# Mutations in a nanobody designed against a CdiI immunity protein

The target is a CdiI immunity protein domain-containing protein from Erwiniaceae.

Target sequence: MDKININELDSMIYVYFGPNYTDFEPGHEIEPKIEAWLSWAGKGNKYALVDDIDLFLSECEDVEEDFAERYKGAFVPKLWGTTALEFLQLVRDRTVQSVKTL

Starting nanobody (VHH), numbered sequentially rather than by an antibody scheme: QVQLVESGGGLVQPGGSLRLSCAASGFNFKYQSMNWVRQPPGKGLEWVSDIEPFKGETTYADSVEGRFTIIRDNDKKMVYLQMTSLKTEDTAVYYCARGFLTAERFEDRGGSFYEGQGTQVTVSS

Co-folded model of the target and the binder:
Amino acid sequence: MDKININELDSMIYVYFGPNYTDFEPGHEIEPKIEAWLSWAGKGNKYALVDDIDLFLSECEDVEEDFAERYKGAFVPKLWGTTALEFLQLVRDRTVQSVKTL
Amino acid sequence: QVQLVESGGGLVQPGGSLRLSCAASGFNFKYQSMNWVRQPPGKGLEWVSDIEPFKGETTYADSVEGRFTIIRDNDKKMVYLQMTSLKTEDTAVYYCARGFLTAERFEDRGGSFYEGQGTQVTVSS
Repeated sequence: MDKININELDSMIYVYFGPNYTDFEPGHEIEPKIEAWLSWAGKGNKYALVDDIDLFLSECEDVEEDFAERYKGAFVPKLWGTTALEFLQLVRDRTVQSVKTL
Repeated sequence: QVQLVESGGGLVQPGGSLRLSCAASGFNFKYQSMNWVRQPPGKGLEWVSDIEPFKGETTYADSVEGRFTIIRDNDKKMVYLQMTSLKTEDTAVYYCARGFLTAERFEDRGGSFYEGQGTQVTVSS
């Protein structure tokens, strides 16, 4: 699980939801952070993010436990009012929508 | 091990209808984008349609939009392609595929291709 290459997802989470989550977008709300990332990202980044989410979900045994283990010390979804699955679904849905409207 | 098994193809006249099925196993089906792709005689593969997980949003190649409908059933781990107003140009072997694909990305060979045996659709008068 921790050996899969999902660098685009890791980077997005660390930058926008990690310990310094106000550096690029100043709030503590999930949707504005996703929109900030989408505004920055090119089509290649968006495809990579969706692939990384799909790889994580394909390989995980338990989404909540595996997500928590990977992002401990950086991002705890419960503190943002969400679950790992709901978060990943929202990020994925918004990213797919963004690619399809370009 | 991942398995995708297509069925439901056959011989049909122009203007006819068919419904293709794809039985999936060996992966977290409900979390995966599913697609239909096809290979016309003597041509390369082309992307036909995508259905997303979760909200189930769909997209279609321009050539089939309005005539084909992709459907998923997460409980049965099935994907379907309902085809109507069939044309001779729709003659192809049809495959289902996993992964997030678009027409542009498929041309760049962005998704996995190792799918099942496919199912033959022949549209001929």

All structures and outcomes here come from computed predictions of the interface, not from measurements.

## 1. E104L

Binder E104, in CDR3, forms a salt bridge with target K43. Carrying E104L, the binder is predicted to bind like the starting design, which remains the current lead. The leucine only grazes target K43 and Y47, and binder T102 loses its hydrogen bond to Y47. The salt bridge appears dispensable in this background.

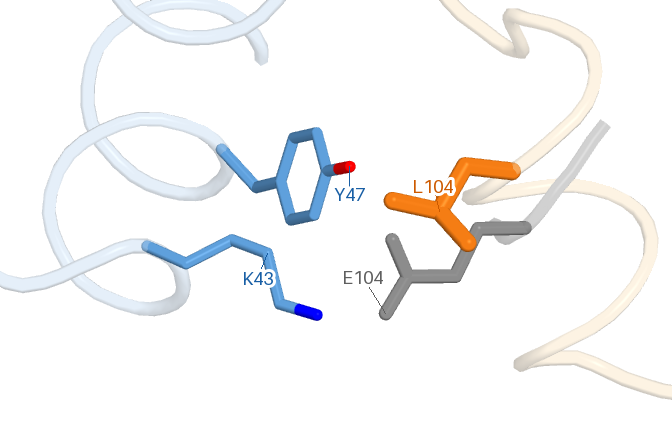
E104L with target K43 and Y47, showing the old side chain in gray, the new one in orange and target residues in blue. Throughout, dashed lines are the polar contacts of just the one model drawn; a bond that most other predictions lack is treated as absent in the text.

## 2. Q32K/S33E/E52F/E104D

Binder Q32 hydrogen-bonds to the backbone of target D54, and S33 to target R92. Binder E52 forms salt bridges with target R92 and K100, and E104 with target K43. In silico, these mutations should greatly lower affinity for the target. No reliable binding pose emerges. Removing the charge at position 52 is a plausible cause, although the mutations cannot be judged separately.

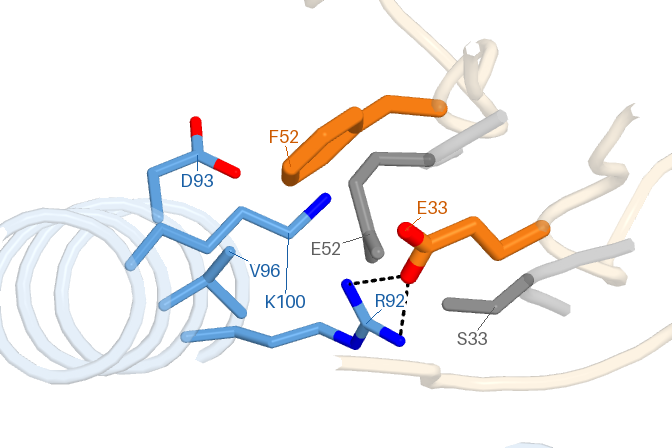
E52F and S33E with target R92, D93, V96 and K100.

## 3. R109I

Binder R109 lies in CDR3 and makes no stable contact with the target. The R109I change is predicted to help binding, and this mutant becomes the current lead. The isoleucine also lacks a stable contact, and binder T102 loses its hydrogen bond to target Y47. The contacts do not explain the gain.

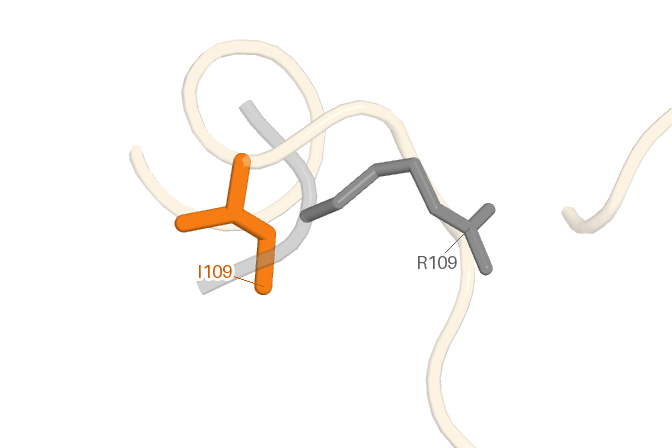
R109I, with no target residue near enough to draw.

## 4. N28Y/S33Y/T102M/R105K

Binder N28 hydrogen-bonds to the target backbone at L57, S58 and C60, and binder S33 to target R92. In CDR3, T102 brushes target Y47, while R105 rests against that tyrosine and pairs with target D51. The predicted outcome of these mutations is a large loss of binding. The binder cannot be placed with confidence. Bulky tyrosines may fit poorly where small polar residues made hydrogen bonds, but no mutation is isolated.

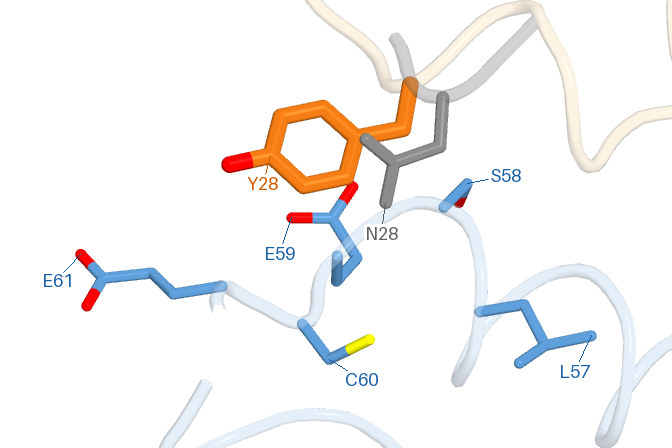
N28Y with target L57, S58, E59, C60 and E61.

## 5. E104L

In the current lead, which now contains R109I, binder E104 still pairs with target K43. Carrying E104L, this binder is expected to bind worse than the current lead. The leucine finds no lasting contact, although binder D50 gains a salt bridge with target K100. Here the mutation seems to give up an ion pair without any packing in return.

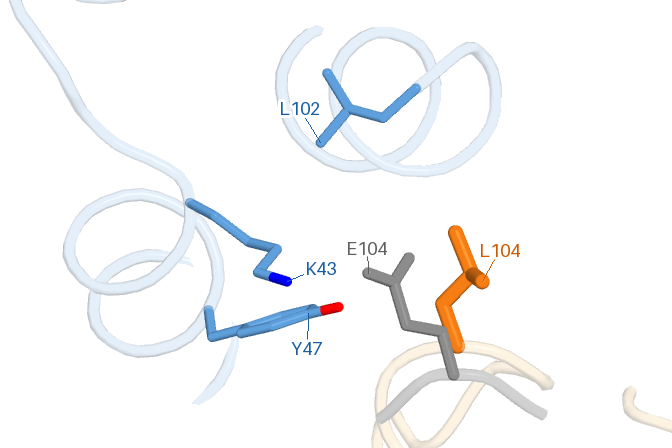
E104L with target K43, Y47 and L102.

## 6. F27S/Y31I/F54R/T102Y

Binder Y31 lies against target L57, V63 and L85, and binder F54 against target L85 and Q89. Binder F27 and T102 lightly touch target S58 and Y47, respectively. In silico, the combination should lower affinity for the target.

Binder S27 has no stable contact and I31 keeps only target L57. Binder R54 touches target Q89 and pairs with D93, while binder Y102 meets target V99 and K100. Binder D50 and T59 gain polar contacts with K100, but N28 and Q32 lose hydrogen bonds to the target backbone. Those losses and the reduced hydrophobic packing may outweigh the additions.

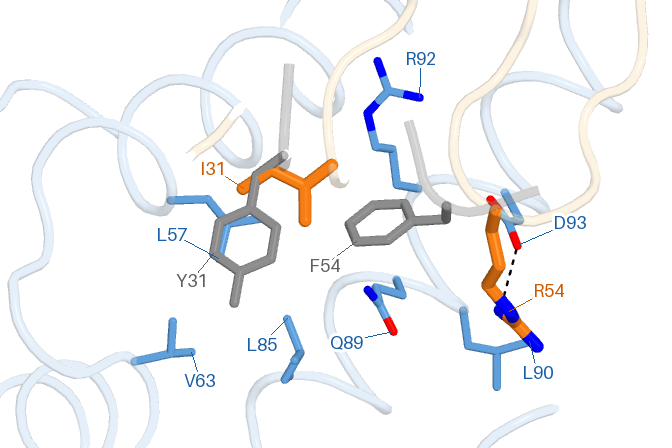
Y31I and F54R with target L57, V63, L85, Q89 and D93.

## 7. Y31N

Binder Y31, in CDR1, covers the hydrophobic patch formed by target L57, V63 and L85. The Y31N change hurts predicted binding. The asparagine reaches only L57, and binder N28 loses its hold on target S58 and C60. New contacts from binder D50, F54 and K55 apparently fail to compensate. A small amide probably covers this patch less well than an aromatic ring.

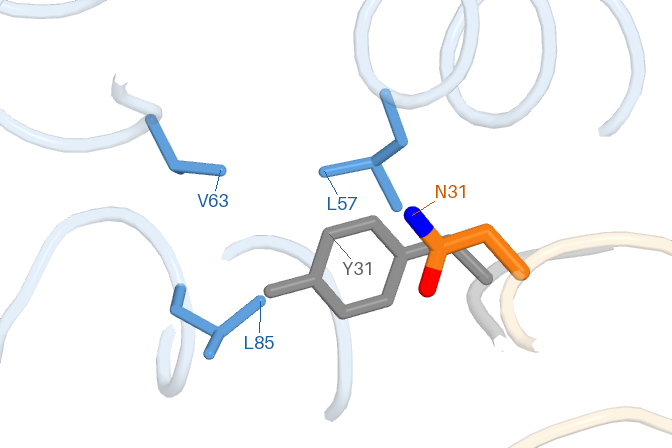
Y31N with target L57, V63 and L85.

## 8. Y31P

Proline replaces the same binder tyrosine over target L57, V63 and L85. The computed outcome of Y31P is a loss of binding to the target. Of that patch, the proline contacts only L57, while binder D50 and K55 gain salt bridges with target K100 and D93, respectively. As with asparagine, shorter reach is the likely cost, and proline may also constrain the loop.

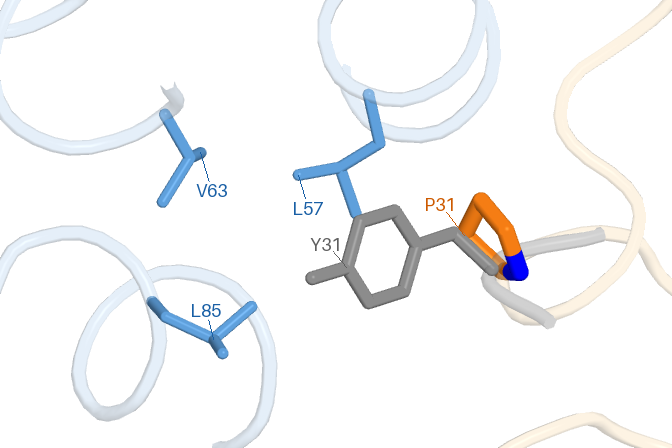
Y31P with target L57, V63 and L85.

## 9. Y31N/Q32L/S33A/T102S

Binder Y31 covers the hydrophobic patch, Q32 hydrogen-bonds to the backbone of target D54, S33 hydrogen-bonds to target R92, and T102 grazes target Y47. Carrying these mutations, the binder is predicted to bind better than the current lead, and it takes over that role.

Binder N31 touches target L57, L32 rests on target D54, A33 skims target R92, and S102 lies against target K100. That lysine also gains a salt bridge from binder D50 and a hydrogen bond from binder T59. Meanwhile, binder N28 loses hydrogen bonds, and binder E57 approaches the like charge of target D93. Since Y31N alone is unfavorable, the accompanying mutations presumably offset it, though none can be credited individually.

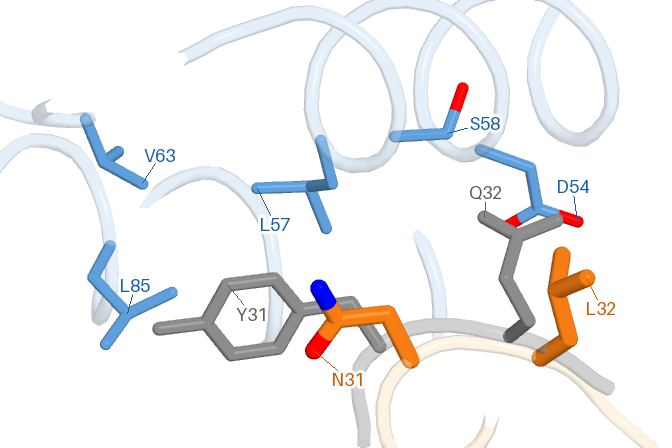
Y31N and Q32L with target D54, L57, S58, V63 and L85.

## 10. F54N

Binder F54, in CDR2, now rests against target Q89. In silico, F54N should sharply lower affinity for the target. The asparagine still touches Q89, but binder F100 loses target V99 and binder S102 loses target K100. Binder E57 no longer sits near target D93, with no evident benefit. The aromatic ring may steady the binder's overall orientation, consistent with the predicted loss in the mutant containing F54R.

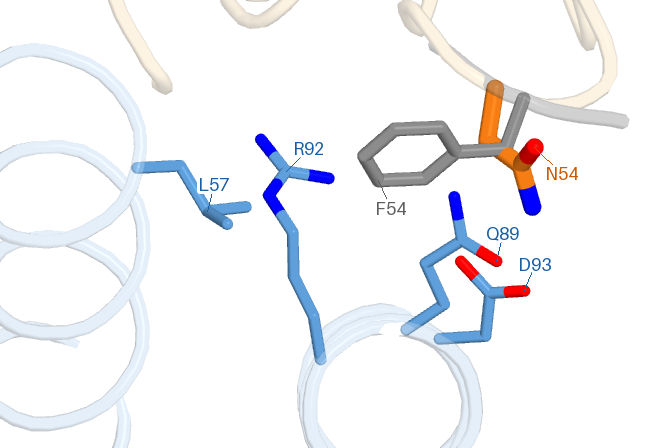
F54N with target L57, Q89, R92 and D93.

## 11. D108T

Binder D108, in CDR3, forms a salt bridge with target K43 and a hydrogen bond with target Y47. The D108T change is predicted to hurt binding severely. The threonine makes no stable contact, and binder S102 separates from target K100. A neutral hydroxyl probably cannot replace a carboxylate that engages both lysine and tyrosine.

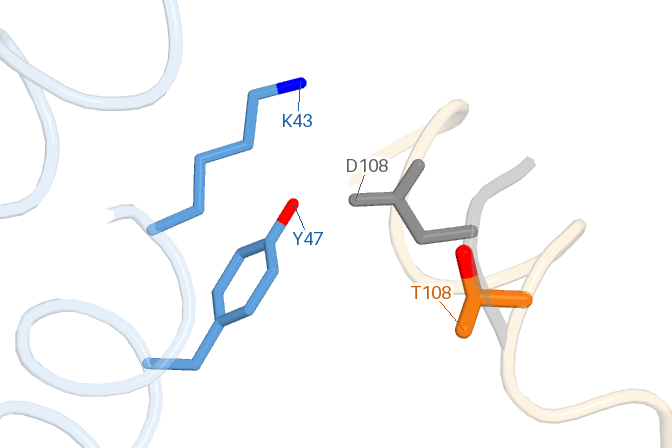
D108T with target K43 and Y47.

## 12. E104L

In the current lead, binder E104 lies against target V99, while binder D108 pairs with target K43. The modelled outcome of E104L is a gain in binding, and this mutant becomes the current lead. The leucine packs against target L102.

The same mutation is neutral in mutant 1 and unfavorable in mutant 5, where it removes a salt bridge. Here the glutamate has no ion pair to lose and faces nonpolar residues, which probably suit leucine better.

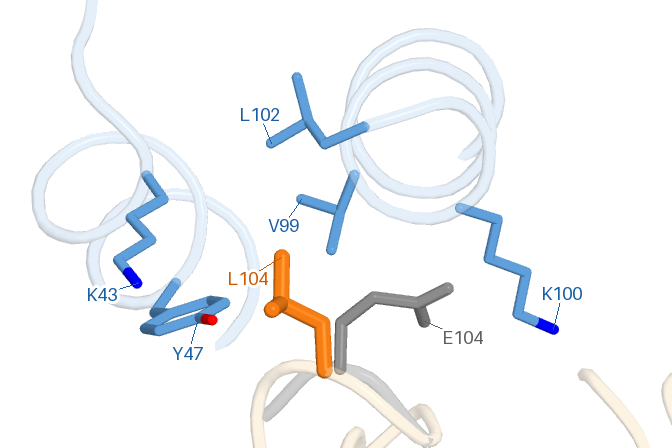
E104L with target K43, Y47, V99, K100 and L102.

## 13. F113T

Binder F113, near the end of CDR3, has no persistent target contact. Carrying F113T, the binder is expected to bind like the current lead, which is retained. The threonine likewise has no stable partner on the target, suggesting that this side chain contributes little to the interface.

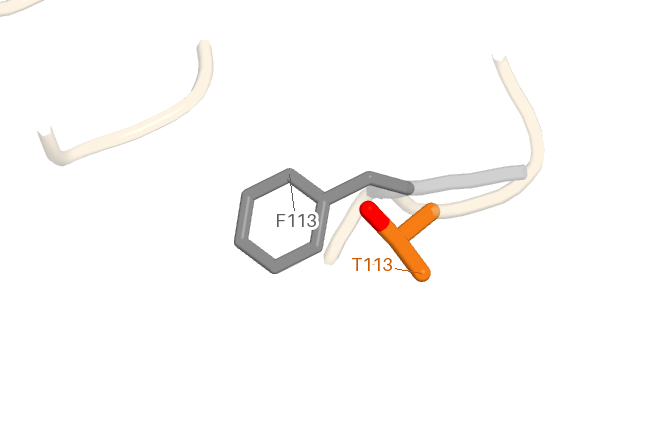
F113T, with no target residue within drawing range.

## 14. S112M

The neighboring binder residue, S112, also lacks a stable target contact. In silico, S112M should leave affinity about the same, and it is not carried forward. The methionine does not engage the target, which probably explains the tolerance. A contact gained between binder N31 and target L57 has no evident effect.

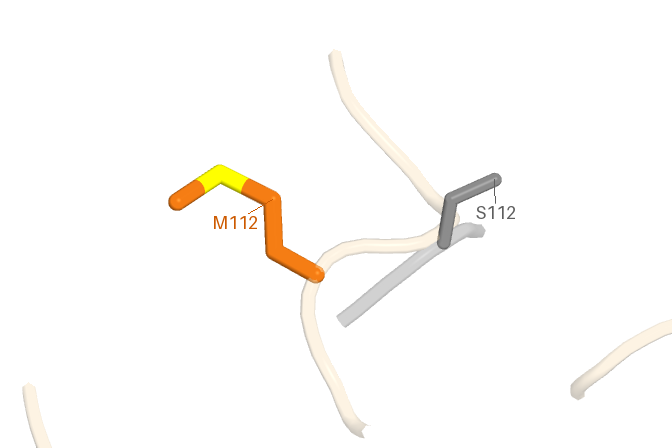
S112M, with the old binder superimposed on the new pose and no target residue near enough to draw.

## 15. E52D

Binder E52, in CDR2, forms salt bridges with target R92 and K100 and lies against target V96. The E52D change greatly hurts predicted binding. No dependable pose is obtained. Aspartate keeps the charge but is one methylene shorter, so it may be unable to reach both basic residues.

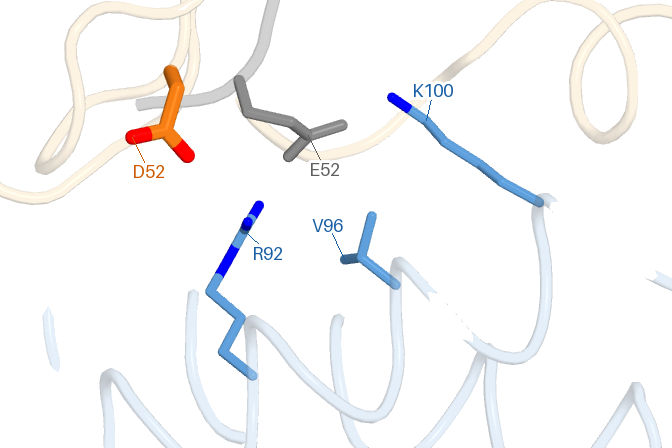
E52D with target R92, V96 and K100.

## 16. E52A

Alanine replaces the same binder glutamate beside target R92, V96 and K100. The computed outcome of E52A is a large loss of binding. The binder's placement is again uncertain. Together with E52D, this suggests that the site needs both the charge and the length of glutamate.

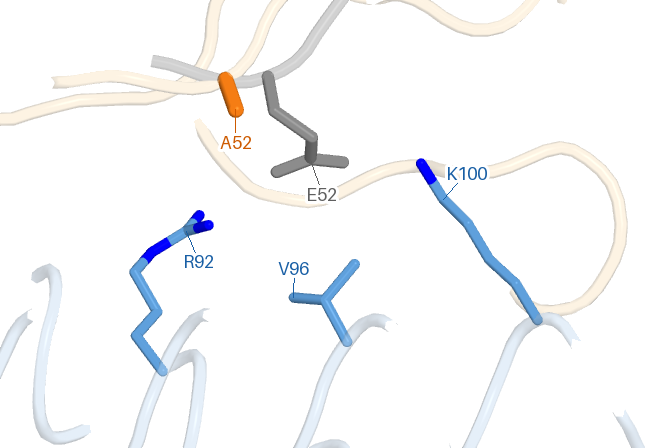
E52A with target R92, V96 and K100.

## 17. L104V

Binder L104 contacts L102, the last residue of the target sequence. Carrying L104V, the binder is predicted to bind about as well as the current lead, which stays in place. The valine contacts target V99 instead. In this background, either aliphatic side chain appears able to find a nonpolar partner.

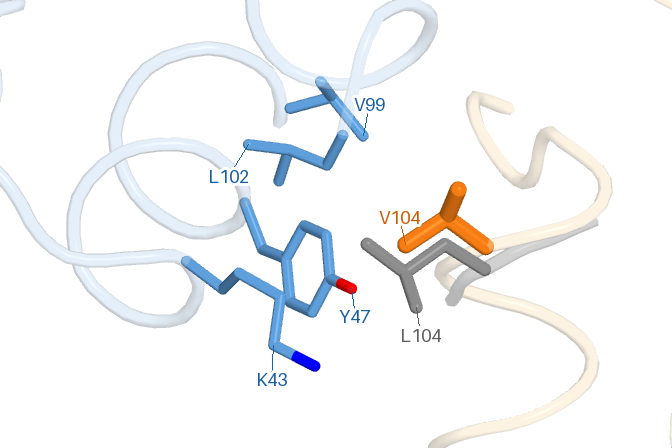
L104V with target K43, Y47, V99 and L102.

## 18. S102E

Binder S102 sits against target K100. In silico, S102E should markedly lower affinity for the target. The complex has no reliable pose, so contacts cannot explain the result. Although glutamate could pair with lysine, it may be too large here, or be repelled by binder D50 and E52, which already engage K100.

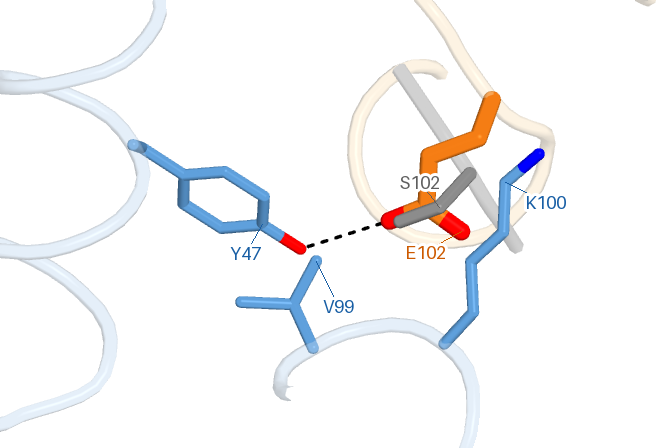
S102E with target Y47, V99 and K100.

## 19. L32Q/A33V/D50E/F100M

Binder L32 rests on target D54, A33 grazes target R92, and D50 pairs with target K100. Binder F100 lies among target Y47, V50, V96 and V99. The combined change is predicted to hurt binding severely. No well-defined pose results. Losing the aromatic ring from its hydrophobic site or disturbing the fit around target R92 and K100 could be responsible, but these effects cannot be separated.

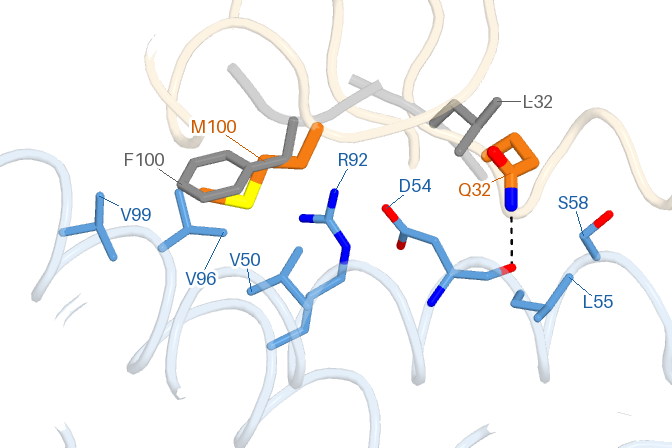
F100M and L32Q with target V50, D54, R92, V96 and V99.

## Final design and target preferences

The best design is mutant 12, which carries Y31N/Q32L/S33A/T102S/E104L/R109I. It is predicted to bind far better than the starting nanobody, and its interface is modelled with confidence.

Final sequence: QVQLVESGGGLVQPGGSLRLSCAASGFNFKNLAMNWVRQPPGKGLEWVSDIEPFKGETTYADSVEGRFTIIRDNDKKMVYLQMTSLKTEDTAVYYCARGFLSALRFEDIGGSFYEGQGTQVTVSS

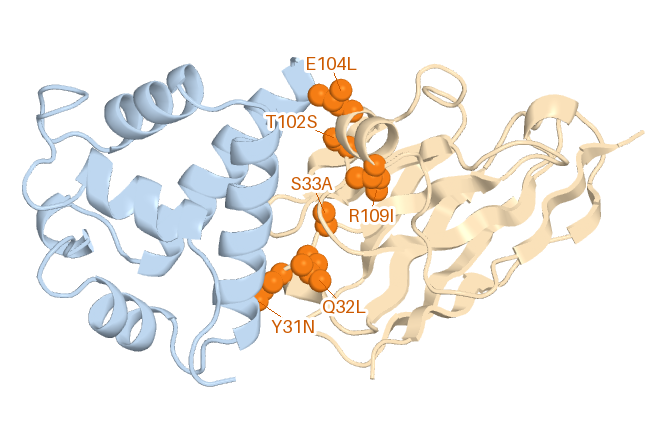
The final complex, with the target in pale blue, the binder in pale orange and side chains that differ from the start as orange spheres.

The predictions favor a binder that meets this largely helical site with matched charges around a hydrophobic center. The clearest preferences are glutamate at binder position 52, spanning target R92 and K100; aspartate at 108, engaging target K43 and Y47; and phenylalanine at 54, against target Q89. Binder F100 covers target Y47, V50, V96 and V99, binder D50 and T59 hold target K100, and binder R105 pairs with target D51, although none of these is tested alone.

Leucine at binder position 32 and small residues at 33 and 102 are favored as a group, alongside N31. In that setting, position 104 suits leucine or valine. Isoleucine is preferred to arginine at 109 for reasons the contacts do not reveal, and 112 and 113 tolerate the substitutions tried.

The predictions argue against shortening or neutralizing binder E52, removing the charge of D108, replacing F54 with a small polar residue, placing glutamate at 102, or exchanging Y31 for a smaller residue without accompanying mutations.